Researcher: The target is ClpS, the ATP-dependent Clp protease adapter from Streptomyces coelicolor: MEIEKTESAEEVFAVPEPDVPWVTIVHNDPVNLMSYVTYVFQSYFGYSKDKATKLMMDVHHKGRAVVSSGSREEMERDVQAMHGYGLWATLQQDRK

The starting binder is this nanobody: QVQLVETGGGLVQPGGSLRLSCTASGFTVRKASMHWVRQAPGKGLEWLSGILPGDGETFYADSVKGRFTISRDNAKNTLYLQMNSLQPDDTAVYFCAKGPTRRDPPPKFYWGQGTQVTVSS

This is the structural model for those sequences.
């Protein structure tokens, strides 16, 4: 029994640009408690309490936050982990 | 190989207390992200509490804050959940879980088989 969401990363017929990094975005979800979201960011990413709280507040107040950045493969793993924690997360290339 | 075994569930009267134990093997509890989760009859999974690797900062869902306490005994490689002031709506199967961290690919959860807690007069 796992706490994973099975929804795929968002990809809408865009051709990847080879030198643009990817990001993991966590979106606001009315089901998840703010303390839980902070806990997940500290637990999975190892972020400081201050950084995890800032990201959680962005999710809550701005509807989403970029929580990590890197290669597509790294971001796919981060999205999988967020889904396992029950968070709504997607990946995309970090467009200017 | 990672294993988690929960014990300590049972039948308890409203207002009572129980302490759940989760004995871990295949990894060091102090170095892992550890959680308690429950599933009430006919309901989804509800996260209750977590403890961070290393210094062991603890986190609680509002529904259990002040009543439940997560702790660990690193010498016994065991996670605990002390549950006080139990009420009938705390009735559930309680699971111990090891969550993934970025250092620990793949991004996979490991679960015990769960222990039943029933709060009934």
């Amino acid at each position: 029994m796992e706490i994973e969401k099975t929804e795929s990363a968002e990809e809408v017929f865009a051709v990847p640009e080879p030198d643009v990094p990817w990001v993991t975005i966590v979106h606001n979800d009315p089901v998840n408690l703010m303390s839980y979201v902070t806990y997940v960011f500290q637990s999975y990413f190892g972020y400081s309490k201050d950084k995890a709280t800032k990201l959680m507040m962005d999710v809550h107040h701005k509807g989403r936050a970029v929580v990590s950045s890197g290669s597509r493969e790294e971001m796919e793993r981060d999205v999988q982990a967020m889904h396992g924690y029950g968070l709504w997360a997607t990946l995309q290339q970090d467009r200017k | 190989q990672v294993q988690l075994v929960e014990t300590g569930g049972g039948l308890v009267q409203p207002g009572g207390s129980l302490r759940l134990s989760c004995t871990a093997s295949g990894f060091t509890v102090r170095k892992a992200s550890m959680h308690w989760v429950r599933q009430a009859p006919g309901k989804g999974l509800e996260w209750l509490s977590g403890i961070l690797p290393g210094d062991g900062e603890t986190f609680y869902a509002d529904s259990v804050k002040g009543r439940f306490t997560i702790s660990r005994d690193n010498a016994k490689n065991t996670l605990y959940l002390q549950m006080n002031s139990l009420q009938p709506d705390d009735t559930a199967v309680y699971f111990c879980a090891k969550g993934p961290t970025r250092r620990d690919p793949p991004p996979k959860f490991y679960w015990g088989q769960g222990t039943q807690v029933t709060v009934s007069s």

How does it sit?

Modeller: The structures here are computer models, and every binding effect is predicted from them rather than measured. Numbering runs sequentially along each chain, with no antibody scheme.

The binder's CDR1 and CDR2 loops and framework Trp47 gather around the target helix bearing Tyr39, Gln42 and Ser43. CDR3 covers target Tyr44, Phe45 and the helical stretch from Arg77 to Tyr85.

Researcher: What does R103Y do in CDR3?

Modeller: Binder Arg103 has no stable contact with the target. Predicted affinity is essentially unchanged. Tyrosine finds no partner either, which probably explains why.

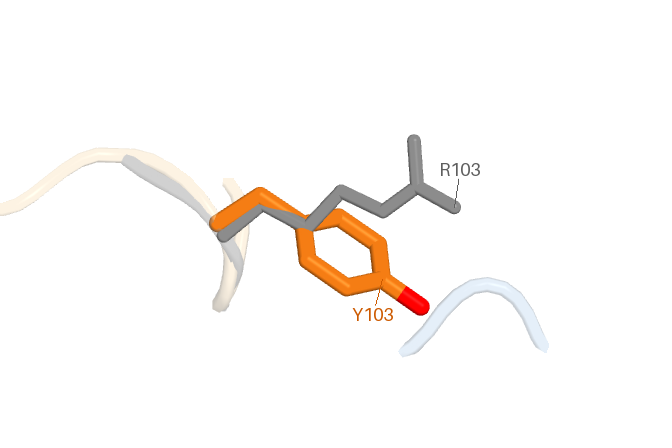
R103Y, with no target residue near enough to draw; close-ups show old side chains in gray, new ones in orange and target residues in blue. Only one of the repeated predictions is pictured each time, with dashes for its possible hydrogen bonds; the description keeps to bonds found in a majority of the models.

Researcher: And L52S in CDR2?

Modeller: Leu52 rests against target Tyr39, Gln42 and Ser43. Computed binding goes down. Serine only grazes Tyr39 and Ser43, and binder Ser33 loses its hydrogen bond to Ser43. Serine is probably too small to cover this patch.

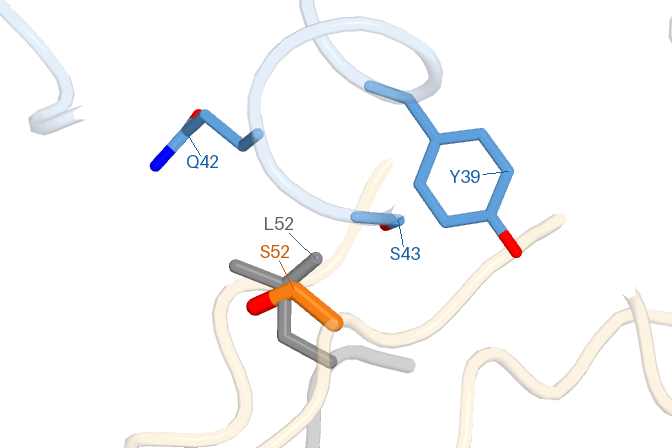
L52S beside target Tyr39, Gln42 and Ser43.

Researcher: What about G99Q in CDR3?

Modeller: Gly99 lightly brushes target Tyr85. Predicted affinity falls sharply. The mutant has no reliable modelled placement, so the cause is uncertain, but glutamine may fit poorly near the target's tyrosines.

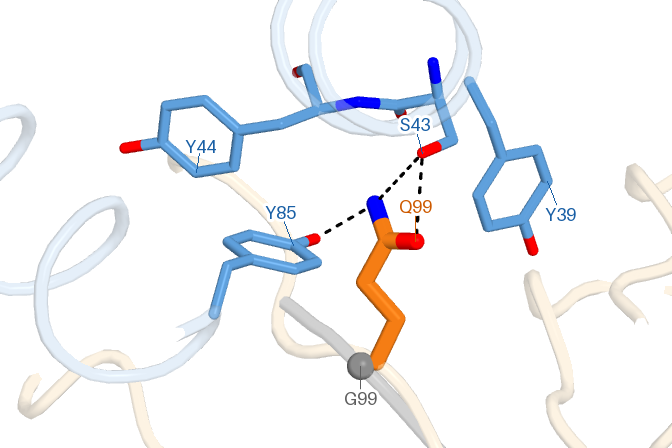
G99Q with target Tyr39, Ser43, Tyr44 and Tyr85.

Researcher: How does I51F fare?

Modeller: Ile51, in CDR2, hardly reaches target Tyr39. Computed binding stays level. Phenylalanine is equally peripheral, suggesting that its extra bulk adds little to the interface.

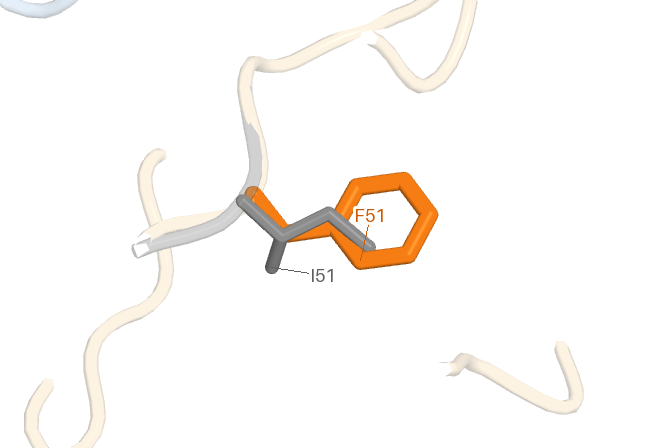
I51F, with no target residue close enough to show.

Researcher: Suppose F59T/G99F/R102Y are made together.

Modeller: Binder Phe59 lies against target Tyr39, and Gly99 skims target Tyr85. Binder Arg102 contacts target Tyr44 and Phe45, with a backbone hydrogen bond to Tyr44 and a salt bridge to Asp78. The mutant roughly matches the parent sequence in silico.

Thr59 still meets Tyr39, Phe99 presses on Tyr85, and Tyr102 keeps the aromatic contacts and backbone bond but loses Asp78. Gains may offset losses. A large residue can evidently fit at 99, at least in this combination.

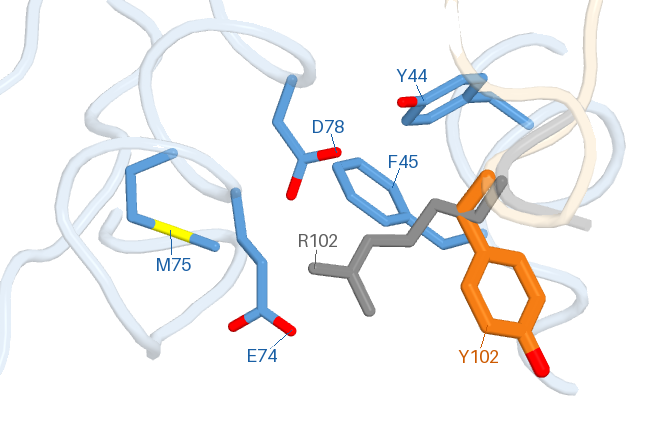
R102Y among target Tyr44, Phe45, Glu74, Met75 and Asp78.

Researcher: What happens with L52H?

Modeller: Leucine spans target Tyr39, Gln42 and Ser43. Predicted affinity hardly moves. Histidine retains Gln42 and Ser43, so, compared with serine, it suggests that sufficient size matters more than strict hydrophobicity.

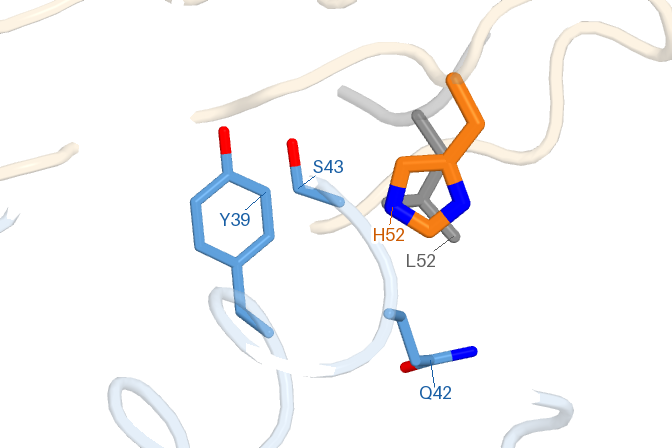
L52H beside target Tyr39, Gln42 and Ser43.

Researcher: And S33L in CDR1?

Modeller: Ser33 hydrogen-bonds to target Ser43. The substitution is expected to reduce affinity. Leucine touches target Tyr39, Ser43 and Tyr85 but cannot make that bond. Binder Leu52 also loses packing and Glu57 its salt bridge, so the larger side chain may disturb CDR2.

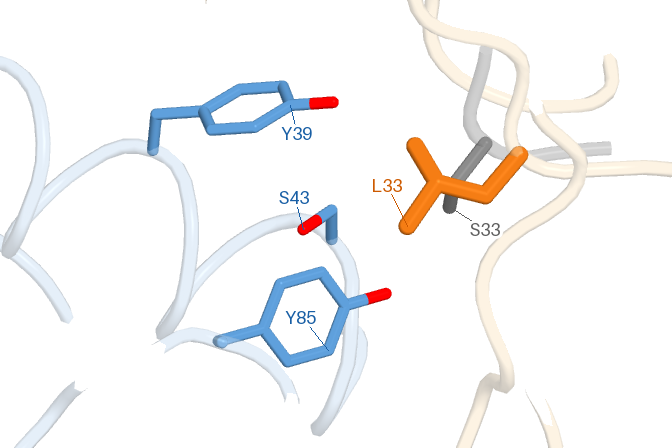
S33L with target Tyr39, Ser43 and Tyr85.

Researcher: What does E57W change?

Modeller: Glu57, in CDR2, forms a salt bridge with target Lys49. Computed binding is about the same. Tryptophan makes no lasting contact, which suggests the bridge contributes little, as is common for charge pairs exposed to water.

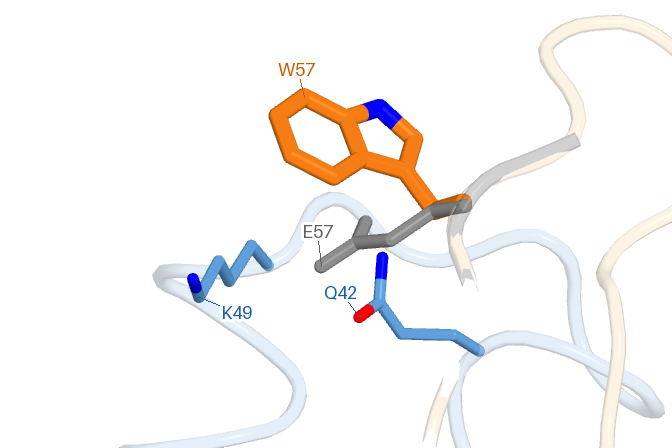
E57W near target Gln42 and Lys49.

Researcher: How about E57Q/T101I/R102I?

Modeller: Glu57 pairs with target Lys49, Thr101 grazes target Ser43 and Tyr44, and Arg102 engages target Tyr44, Phe45 and Asp78. Predicted affinity holds steady.

The binder shifts, with Gln57 and Ile101 making only marginal contact and Ile102 lying against Tyr44 and Phe45. Both salt bridges go, but binder Arg103 gains a backbone hydrogen bond to Tyr44, perhaps compensating.

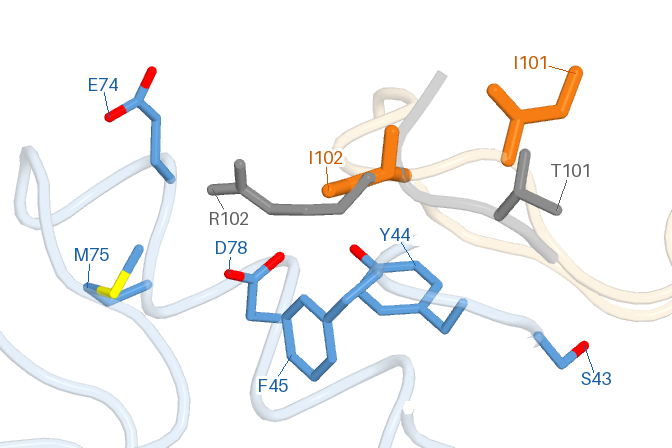
T101I/R102I with nearby target residues including Ser43, Tyr44, Phe45 and Asp78.

Researcher: And M34L/K108R/F109I?

Modeller: Met34 makes a backbone hydrogen bond to target Tyr39, Lys108 has no regular partner, and Phe109 covers target Gly84 and Tyr85. This mutant outperforms in silico and becomes the parent sequence.

Leu34 keeps the bond, Arg108 remains free, and Ile109 retains only Gly84. Elsewhere, binder Trp47 reaches target Leu33, Phe59 meets target Thr38, and Tyr60 gains a backbone hydrogen bond to target Ser35. The nanobody may settle more snugly, though no single substitution can be credited.

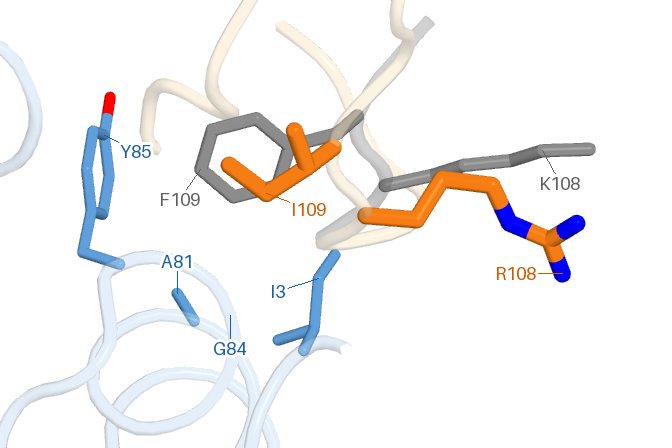
K108R/F109I with target Ile3, Ala81, Gly84 and Tyr85.

Researcher: What does E57S/G99I/R102F do on that background?

Modeller: Glu57 pairs with target Lys49, Gly99 skims target Tyr85, and Arg102 holds target Tyr44, Phe45 and Asp78. Computed binding goes down steeply, and no dependable arrangement emerges. Positions 57 and 102 tolerate other replacements, so suspicion falls on Ile99, whose branched shape may fit less well than a flat ring. That remains unproven.

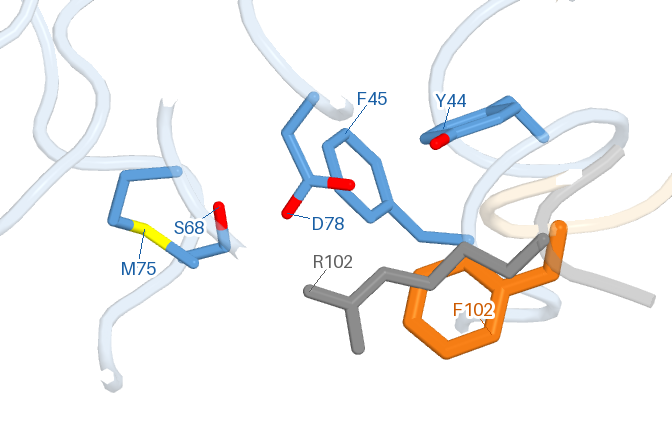
R102F among target Tyr44, Phe45, Ser68, Met75 and Asp78.

Researcher: What about G56D?

Modeller: Gly56, in CDR2, makes no consistent target contact. The mutant ties with the parent sequence in silico. Aspartate also lacks a partner. Binder Glu57's salt bridge and Tyr60's hydrogen bond disappear, suggesting neither is essential.

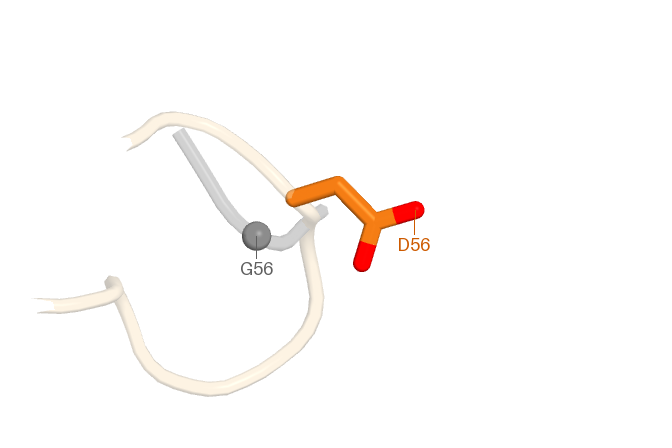
G56D, with no target residue within drawing range.

Researcher: How does H35E/T101W/R102V fare?

Modeller: His35, in CDR1, hydrogen-bonds to target Tyr39 and contacts it and Tyr85. Thr101 brushes target Ser43 and Tyr44, while Arg102 engages target Tyr44, Phe45 and Asp78. Little change in affinity is expected.

Glu35 still touches Tyr39, Trp101 stays peripheral, and Val102 keeps the aromatic contacts and backbone bond. Those may matter more at 102 than charge does.

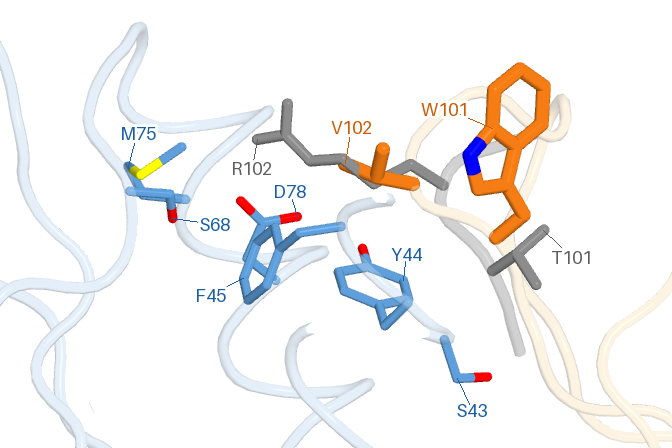
T101W/R102V with nearby target residues including Ser43, Tyr44, Phe45 and Asp78.

Researcher: And P107L in CDR3?

Modeller: In this parent sequence, Pro107 sits against target Gln80 and Ala81. Computed binding shows no clear change, so proline stays. Leucine meets target Arg77 instead, while binder His35 and Pro100 lose some packing, apparently an even exchange.

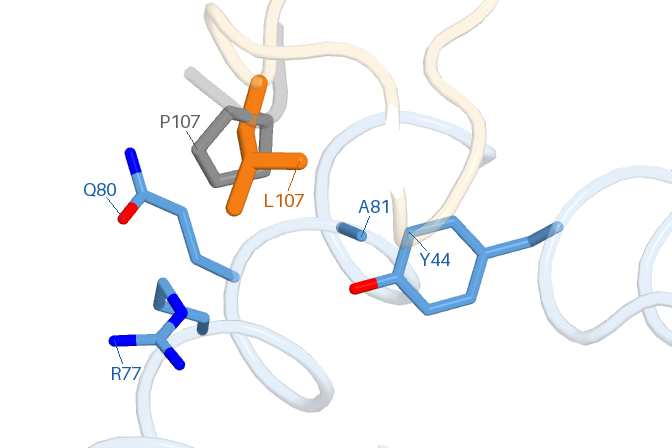
P107L beside target Tyr44, Arg77, Gln80 and Ala81.

Researcher: What happens with R102W?

Modeller: Arg102 has its backbone bond to target Tyr44, packing against Tyr44 and Phase45's ring, and salt bridge to Asp78. Predicted affinity stays much the same. Tryptophan loses the backbone bond but keeps both aromatic contacts and hydrogen-bonds to Asp78. That packing, shared by every tolerated replacement, seems to be this position's main job.

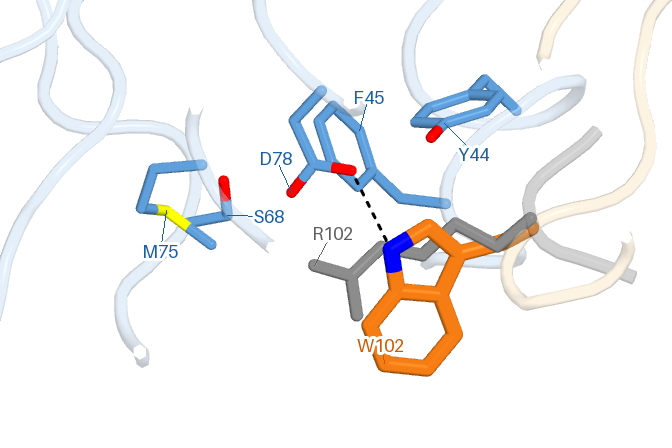
R102W among target Tyr44, Phe45, Ser68, Met75 and Asp78.

Researcher: What about P106N?

Modeller: Pro106, in CDR3, has no persistent target contact. Predicted affinity rises slightly, and the substitution joins the parent sequence. Asparagine gains no partner, so the contacts do not explain the gain.

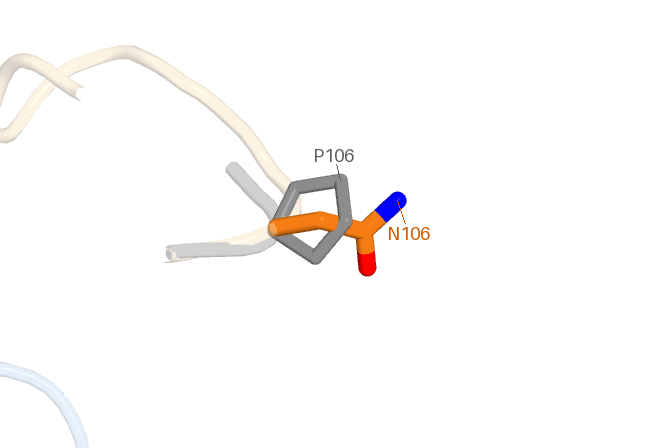
P106N, with no target residue near enough to display.

Researcher: And P107L with Asn106 present?

Modeller: Pro107 now rests on target Arg77, Gln80 and Ala81. Computed binding goes up, and the substitution is kept. Leucine touches the same residues, and binder Arg102 gains a backbone hydrogen bond to Arg77, although Pro100 loses contact with target Tyr44. Since P107L is neutral beside Pro106, removing that rigid neighbour may let the loop seat leucine better.

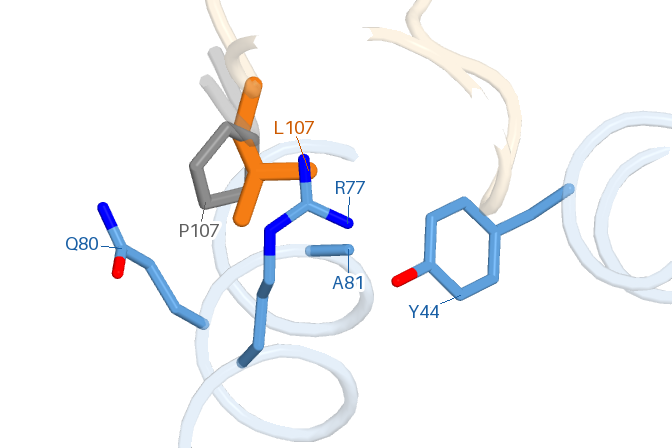
P107L with target Tyr44, Arg77, Gln80 and Ala81.

Researcher: Which design is best overall?

Modeller: The one carrying M34L/P106N/P107L/K108R/F109I far outperforms the start in silico, with a confidently predicted interface. Its sequence is: QVQLVETGGGLVQPGGSLRLSCTASGFTVRKASLHWVRQAPGKGLEWLSGILPGDGETFYADSVKGRFTISRDNAKNTLYLQMNSLQPDDTAVYFCAKGPTRRDPNLRIYWGQGTQVTVSS

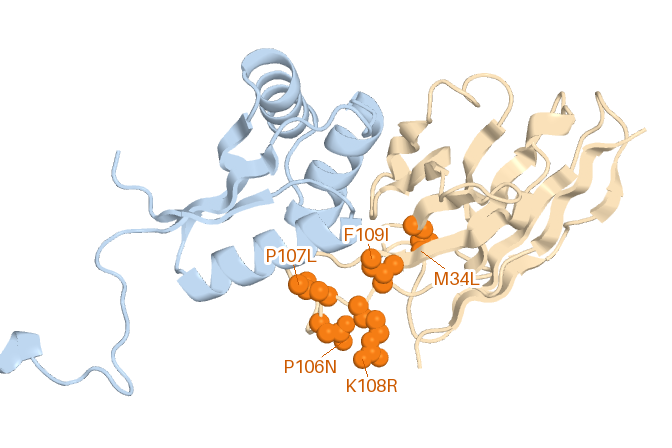
The final complex, with the target pale blue, the binder pale orange and side chains that differ from the start as orange spheres.

Researcher: What does this target want from a binder?

Modeller: The predictions favor coverage of two neighbouring patches. Around target Tyr39 and Ser43, they favor a small hydrogen-bonding residue at binder position 33, a backbone bond from 34, and a side chain as substantial as leucine or histidine at 52, supported by His35, Trp47 and Phe59.

In CDR3, they favor Pro100 against target Tyr85 and a residue at 102 with enough nonpolar surface to meet target Tyr44 and Phe45. Leu107 suits the target's Arg77 to Ala81 stretch when Asn106 precedes it, and Ile109 is favored together with Leu34 and Arg108.

The salt bridges appear replaceable, and extra bulk at 51, 57 or 103 brings no computed benefit. The predictions argue against serine at 52, leucine at 33, and glutamine or possibly isoleucine at 99, where glycine is the safer choice.